Designing a small binder for high mobility group protein B1

How can a small protein grip a surface where exposed aromatic and aliphatic side chains lie among many lysines and arginines? That is the problem posed by high mobility group protein B1, a DNA-binding protein. A partner has to cover the oily patches while accommodating the positive charge around them.

The target sequence: MGKGDRKKPRGKMSSYAFFVQTCREEHKKRHPDASVNFSEFSKKCSERWKTMSAKEKGKFEDMAKADKARYEREMKTYIPPKGETKKKFKDPNAPKRPPSAFFLFCSEYRPKIKGEHPGLSIGDVAKKLGEMWNNTAADDKQPYERKAAKLKGKYEKDTAAYRL

The starting binder, 79 residues built around three helices: SDEFKEKLMKEFAENVKDEYKDFLDWLEDNGMEDLDIELYIQMMIIFFMQNGEEADAIIVAEHFANPKDFKKLIKLLEQ

Here is the predicted structure of the unmutated complex.
Amino acid sequence: MGKGDRKKPRGKMSSYAFFVQTCREEHKKRHPDASVNFSEFSKKCSERWKTMSAKEKGKFEDMAKADKARYEREMKTYIPPKGETKKKFKDPNAPKRPPSAFFLFCSEYRPKIKGEHPGLSIGDVAKKLGEMWNNTAADDKQPYERKAAKLKGKYEKDTAAYRL
Amino acid sequence: SDEFKEKLMKEFAENVKDEYKDFLDWLEDNGMEDLDIELYIQMMIIFFMQNGEEADAIIVAEHFANPKDFKKLIKLLEQ
């Protein structure tokens, strides 16, 4: 439940990050249905940036300066959630937090993607994992959610016993 | 060039230092322990994508998604 706490402001973006965002938006306009290969896309961005004039780069430096001001202003009113402070030392014998459904999904599909697509970069495998999960139908997520629920139940049981 | 990458890495680290703390919390909340370096890189990229920071995800994927550069980035983020 998103009660009462203000959302943490978006992180600051560098001039290069604004440039990458602009390139991505242009690419989406020209190819609205195309999937983006991270390694190919980002290589084109870096090559383009390196050839840009100081005037062109200045536009993005101005965006970064304005965004820094935005971030500083928003951070003045942000109230961190309780417990964001340093975590207590953990007993090595305490039960470990269980993997989420998403992490169980990643554990299963990461080796499959690498086997089926051995040429994908580390970043493109990451993009594909995230896309696959986001596009996975509820019925197909259900096995992972059930497994995560089982592991959570065990964790709660182990945690109760640990406290005794 | 090496000069470009080093400047980019320093600027990137300075700008995402607060998000890195959120990333570490996210790893813990999802039971992601003892990750090898490639999986750690991949989780950071996914974290940025899920938080609407696509440009930052792309920057990591292009410039820092190898063990040597990623370890340097982490050292900067933890300073």
């Amino acid at each position: 439940m998103g009660k009462g706490d203000r959302k943490k402001p978006r992180g600051k973006m560098s001039s290069y990050a604004f440039f990458v965002q602009t390139c991505r938006e242009e690419h989406k306009k020209r190819h609205p249905d195309a999937s983006v290969n991270f390694s190919e896309f980002s290589k084109k961005c870096s090559e383009r940036w390196k050839t840009m004039s100081a005037k062109e780069k200045g536009k993005f430096e101005d965006m970064a300066k304005a965004d820094k001001a935005r971030y500083e202003r928003e951070m003045k009113t942000y109230i961190p959630p309780k417990g964001e402070t340093k975590k207590k030392f953990k007993d090595p014998n305490a039960p470990k937090r269980p993997p989420s459904a998403f992490f169980l999904f990643c554990s299963e599909y990461r080796p499959k993607i690498k086997g089926e697509h051995p040429g994908l970069s580390i970043g493109d495998v990451a993009k594909k994992l995230g896309e696959m999960w986001n596009n996975t139908a509820a019925d197909d997520k259900q096995p992972y959610e059930r497994k995560a629920a089982k592991l959570k139940g065990k964790y709660e049981k182990d945690t109760a016993a640990y406290r005794l | 060039s090496d000069e470009f990458k080093e400047k980019l890495m320093k600027e990137f680290a300075e700008n995402v230092k607060d998000e890195y703390k959120d990333f570490l919390d996210w790893l813990e909340d999802n039971g992601m322990e003892d990750l090898d370096i490639e999986l750690y890189i991949q989780m950071m990229i996914i974290f940025f994508m899920q938080n609407g920071e696509e440009a930052d995800a792309i920057i990591v994927a292009e410039h820092f998604a190898n063990p040597k550069d990623f370890k340097k980035l982490i050292k900067l983020l933890e300073q």

All structures here are computed, and every verdict on binding is a prediction from a modeled interface, not a measurement. Each round makes substitutions in the best design so far and is compared with it.

What happens when the binder takes I46->T and G52->R?

Prediction: The pair scores far below the starting design, with no reliable pose. Binder I46 had rested on target F102 and A126, and the G52 backbone had hydrogen-bonded to target R10. Threonine offers less nonpolar surface, and arginine brings positive charge near R10, so either could be responsible.

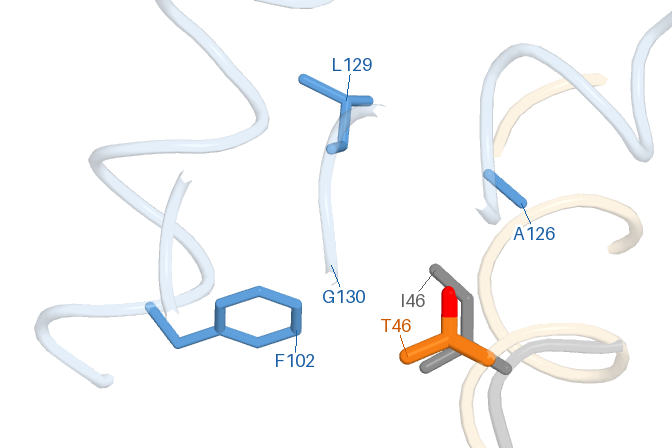
I46->T near target F102, A126, L129 and G130, with the old side chain gray, the new one orange and target residues blue. The close-ups each come from a single predicted structure, whose polar contacts are dashed; the text goes by what most predictions agree on, which may be fewer bonds.

How do E28->F and G52->W fare?

Prediction: They greatly underperform in silico, and the model cannot place the binder with confidence. Phenylalanine cannot keep the salt bridge from binder E28 to target K87. This is also another replacement of G52, whose loop may need glycine's flexibility, though neither round tests that alone.

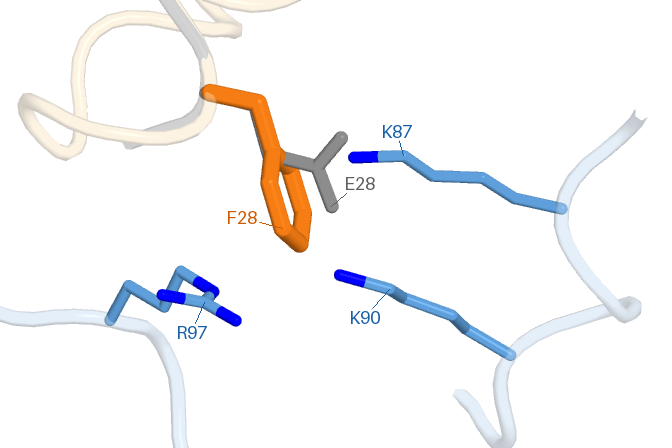
E28->F laid onto the earlier design's pose, with target K87, K90 and R97.

What does E38->L do by itself?

Prediction: It is predicted to diminish binding sharply, leaving no dependable pose. Binder E38, in the second helix, had paired with target R110 and K114 while touching I122. Leucine might suit I122, but it carries no charge, which suggests that the acid is what matters.

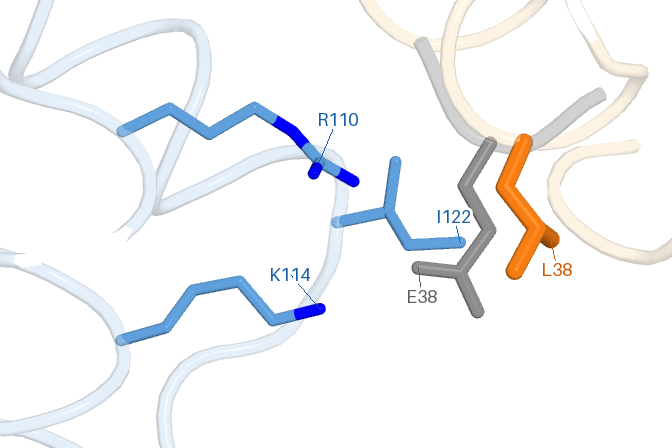
E38->L with target R110, K114 and I122.

What comes of M32->L with E62->L?

Prediction: The variant scores about level with the starting design and is not kept. Binder loop residue 32 still touches target F103 but loses F102. In the third helix, L62 lies against target S42 without glutamate's hydrogen bond, while binder H63 gains one to target Y16. These changes may be minor or may offset one another.

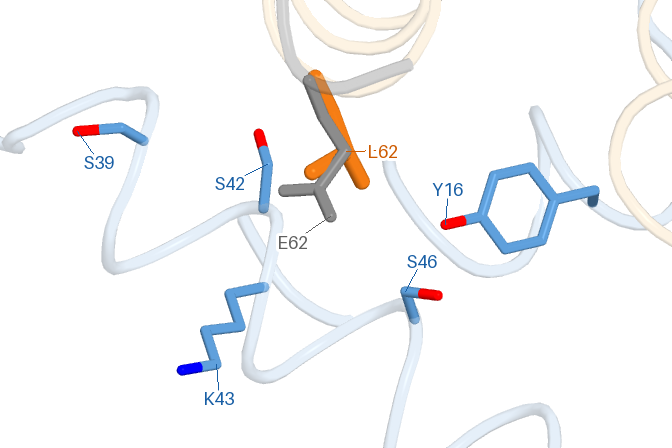
E62->L with target Y16, S39, S42, K43 and S46.

And E14->W with Q50->L?

Prediction: This pair comes out far behind in the prediction, and its placement is uncertain. Binder E14 had only grazed target K12, and binder Q50 had only grazed target F102. Such faint contacts do not explain the result.

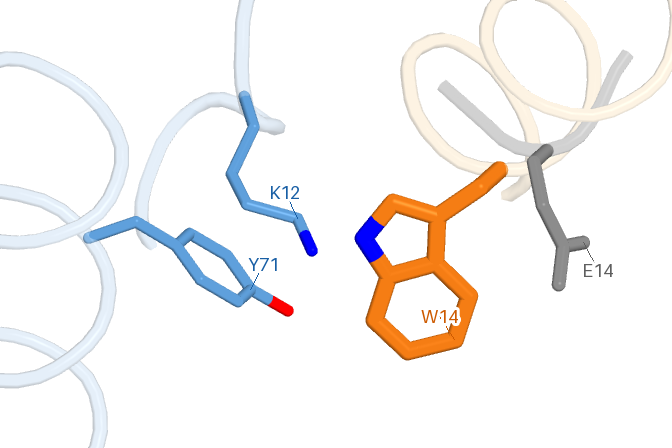
E14->W with target K12 and Y71.

What if E38->L is combined with Q42->P?

Prediction: The variant scores far below the starting design, without a credible pose. Binder Q42 had hydrogen-bonded to target R110 and the I122 backbone, and touched V125 and A126. Proline may distort the second helix, but E38->L alone already gives a large predicted loss.

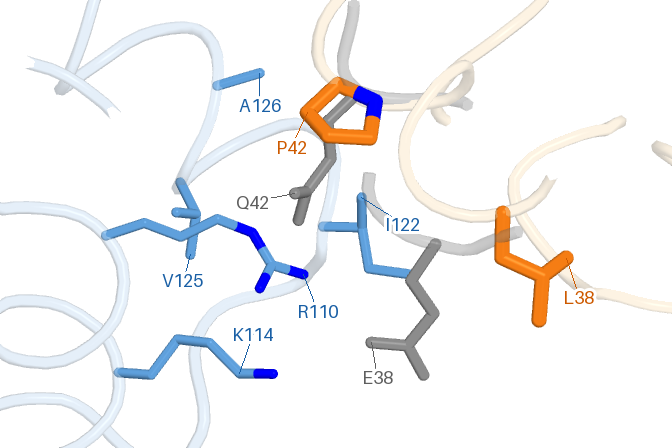
Q42->P and E38->L with target R110, K114, I122, V125 and A126.

How does the binder respond to E28->W and E38->K?

Prediction: It underperforms severely in silico, and no trustworthy pose emerges. Both acids had formed salt bridges, E28 with target K87 and E38 with target R110 and K114. Lysine at 38 probably turns attraction into repulsion, although its share cannot be separated from the tryptophan's.

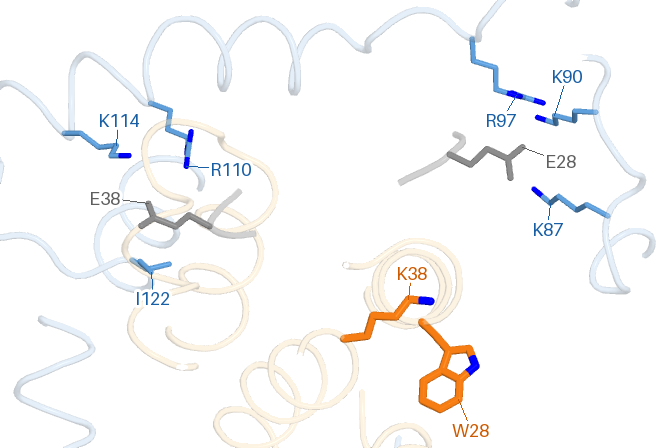
E28->W and E38->K laid onto the earlier design's pose, with target K87, K90, R97, R110, K114 and I122.

What about Q42->Y and E62->N?

Prediction: They come out behind in the prediction. Binder Y42 covers the same target residues as glutamine but loses the hydrogen bonds to R110 and the I122 backbone, whereas N62 still bonds to target S42. That points tentatively to position 42, though binder M32 also slips off target F102.

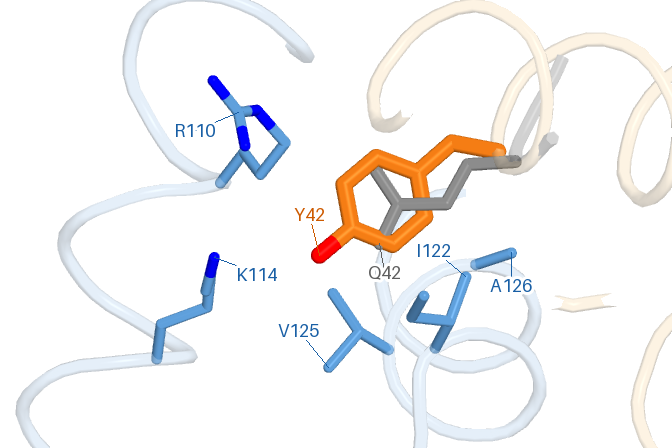
Q42->Y with target R110, K114, I122, V125 and A126.

What is the effect of Q42->E alone?

Prediction: It is predicted to boost binding, and this variant becomes the best design so far. Glutamate has nearly the shape of glutamine and keeps its packing on target I122, V125 and A126. The hydrogen bond to target R110 becomes a salt bridge, which apparently outweighs losing the bond to the I122 backbone.

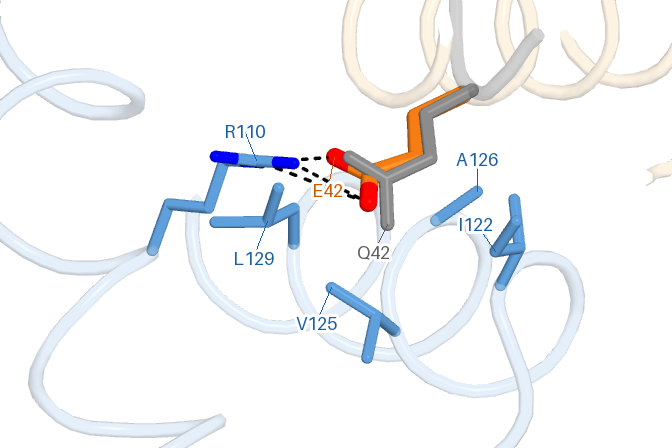
Q42->E with target R110, I122, V125, A126 and L129.

Where do K5->L and L39->W leave the design?

Prediction: The pair outperforms the E42 design in silico, and both substitutions carry forward. Binder L39 had touched target F103 and R110, and the broader tryptophan ring also reaches C106 and S107. Binder E42 adds a salt bridge to target K114. Position 5 has no lasting target contact before or after, so W39 is the likelier cause, though it is not tested alone.

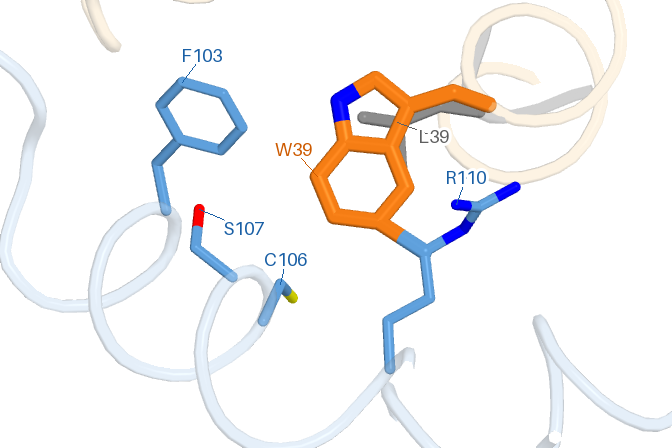
L39->W with target F103, C106, S107 and R110.

What follows from A55->W?

Prediction: It scores far below the best design so far. Binder A55 had nestled against target A17, V20 and Q21. Tryptophan loses A17 and reaches M13 and R24, while binder I58 and E62 lose contacts with target S42 and binder E54 loses its bridge to target K28. The ring probably pushes the third helix out of place.

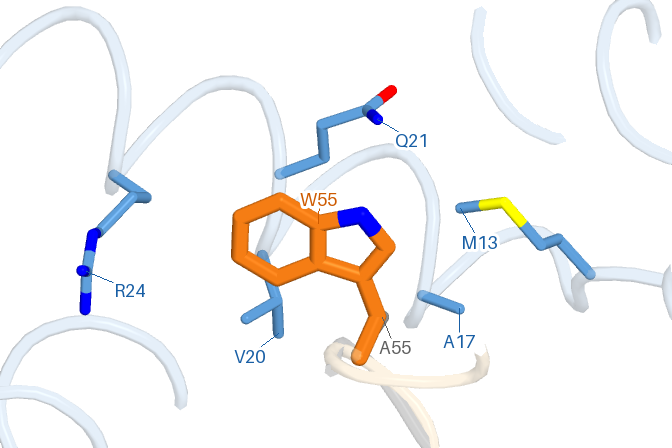
A55->W with target M13, A17, V20, Q21 and R24.

How does E54->D compare?

Prediction: It is predicted to diminish binding. Binder E54 had formed salt bridges with target R24 and K28, and aspartate keeps only R24. The charge is the same, so the shorter reach is the likely reason.

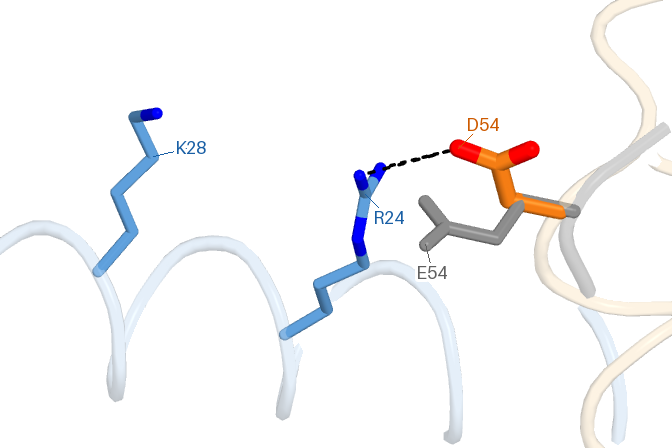
E54->D with target R24 and K28.

What do E42->W and H63->M produce?

Prediction: The variant comes out far behind in the prediction, with no settled pose. Tryptophan cannot replace the salt bridges from binder E42 to target R110 and K114, nor methionine the hydrogen bond from binder H63 to target Y16. Either loss may contribute.

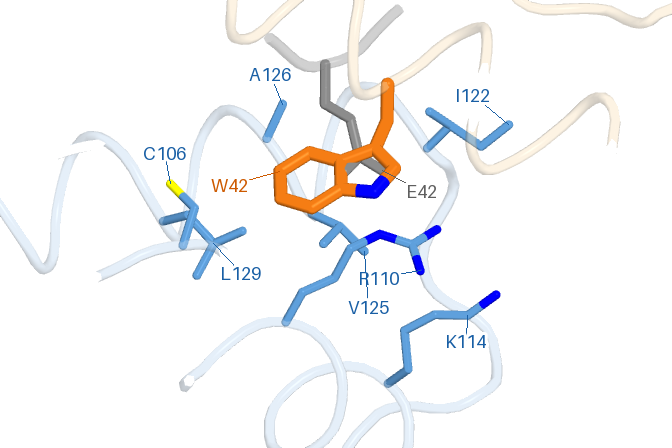
E42->W with target C106, R110, K114, I122, V125, A126 and L129.

How do L8->F and I41->K turn out?

Prediction: They underperform heavily in silico. Binder position 8 still touches target Y16 and position 41 still touches target I122, but several contacts elsewhere disappear, including binder E42 against target V125. Lysine is plausibly a poor partner for nonpolar I122, though the larger ring at 8 could also shift the fit.

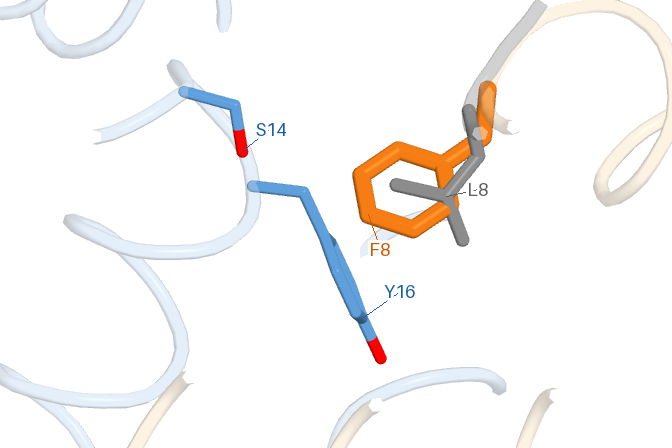
L8->F with target S14 and Y16.

What happens with the loop substitutions G31->L and E33->D?

Prediction: Together they are predicted to diminish binding greatly. Binder G31 had only brushed the target, whereas leucine presses against target K96 through P99. D33 loses glutamate's bridge to target K90, binder D34 loses target K96, and binder M32 loses target F102. The added bulk may rearrange the loop, but neither substitution is isolated.

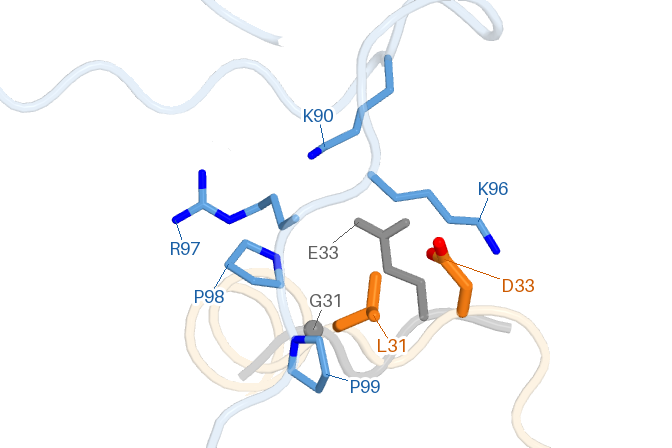
G31->L and E33->D with target K90, K96, R97, P98 and P99.

And S1->Y with D34->G?

Prediction: The pair scores well below the best design so far, a large drop. Binder S1 had scarcely met target K50, and tyrosine finds no stable partner. Glycine removes the salt bridge from binder D34 to target K96 and may loosen the loop, making it the more plausible cause.

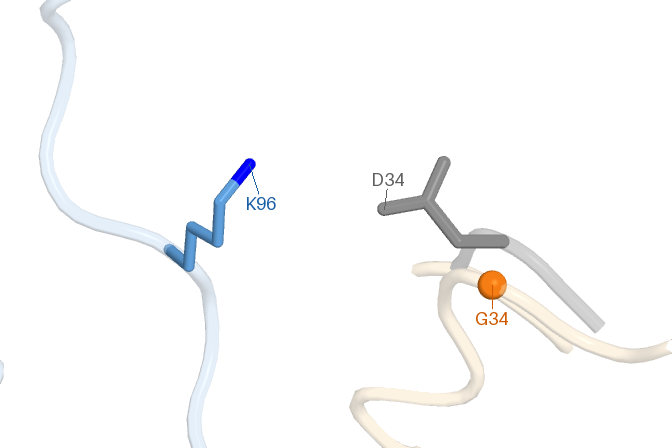
D34->G with target K96.

What results from E33->H and D56->H?

Prediction: The pair comes out ahead in the prediction and is kept. Binder H33 gives up the bridge to target K90 but lies against K96 and hydrogen-bonds to the R97 backbone. Binder H56 bonds to the backbone of target K12, where aspartate had no consistent contact. Either new bond may help, even though binder E28 loses a bridge to target R97.

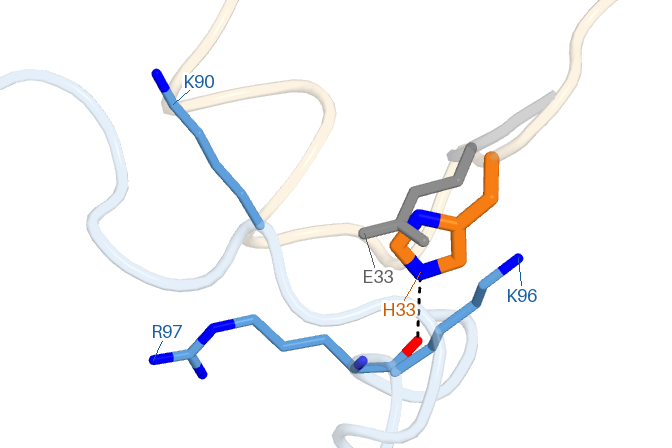
E33->H with target K90, K96 and R97.

The best design overall carries K5->L, E33->H, L39->W, Q42->E and D56->H. It scores far above the start in the prediction and has a confidently modeled interface.

Its sequence: SDEFLEKLMKEFAENVKDEYKDFLDWLEDNGMHDLDIEWYIEMMIIFFMQNGEEAHAIIVAEHFANPKDFKKLIKLLEQ

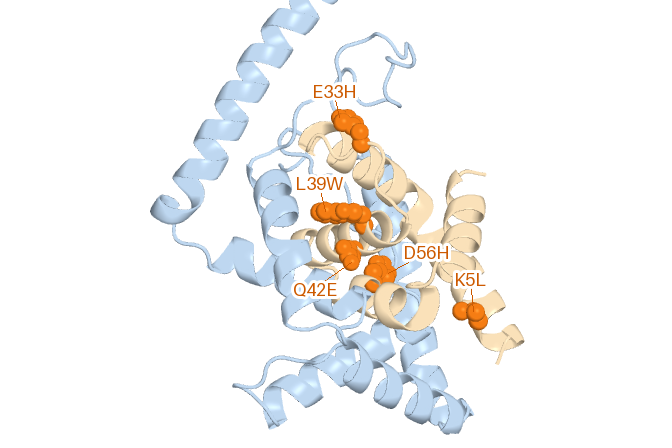
The whole final complex, with the target pale blue, the binder pale orange and side chains that differ from the start as orange spheres.

What does this target want from a binder?

The predictions favor glutamates at binder positions 38 and 42, facing target R110 and K114, and at 54, where the side chain reaches both R24 and K28. They also favor a small residue at 55, against target A17 and V20. Evidence from paired substitutions supports tryptophan at 39 beside target F103, aspartate at 34 beside target K96, and histidines at 33 and 56 that bond to the target backbone.

The modeled interface also rests on nonpolar binder side chains: F4 and L8 on target Y16, W26 and I46 on F102, I41 on I122, and M49 and I58 on F38. The predictions argue against removing the charge at 38, shortening the acid at 54 or crowding position 55. Less certainly, they discourage aromatic rings or proline at 42, lysine at 41, and bulky replacements for the loop glycines at 31 and 52.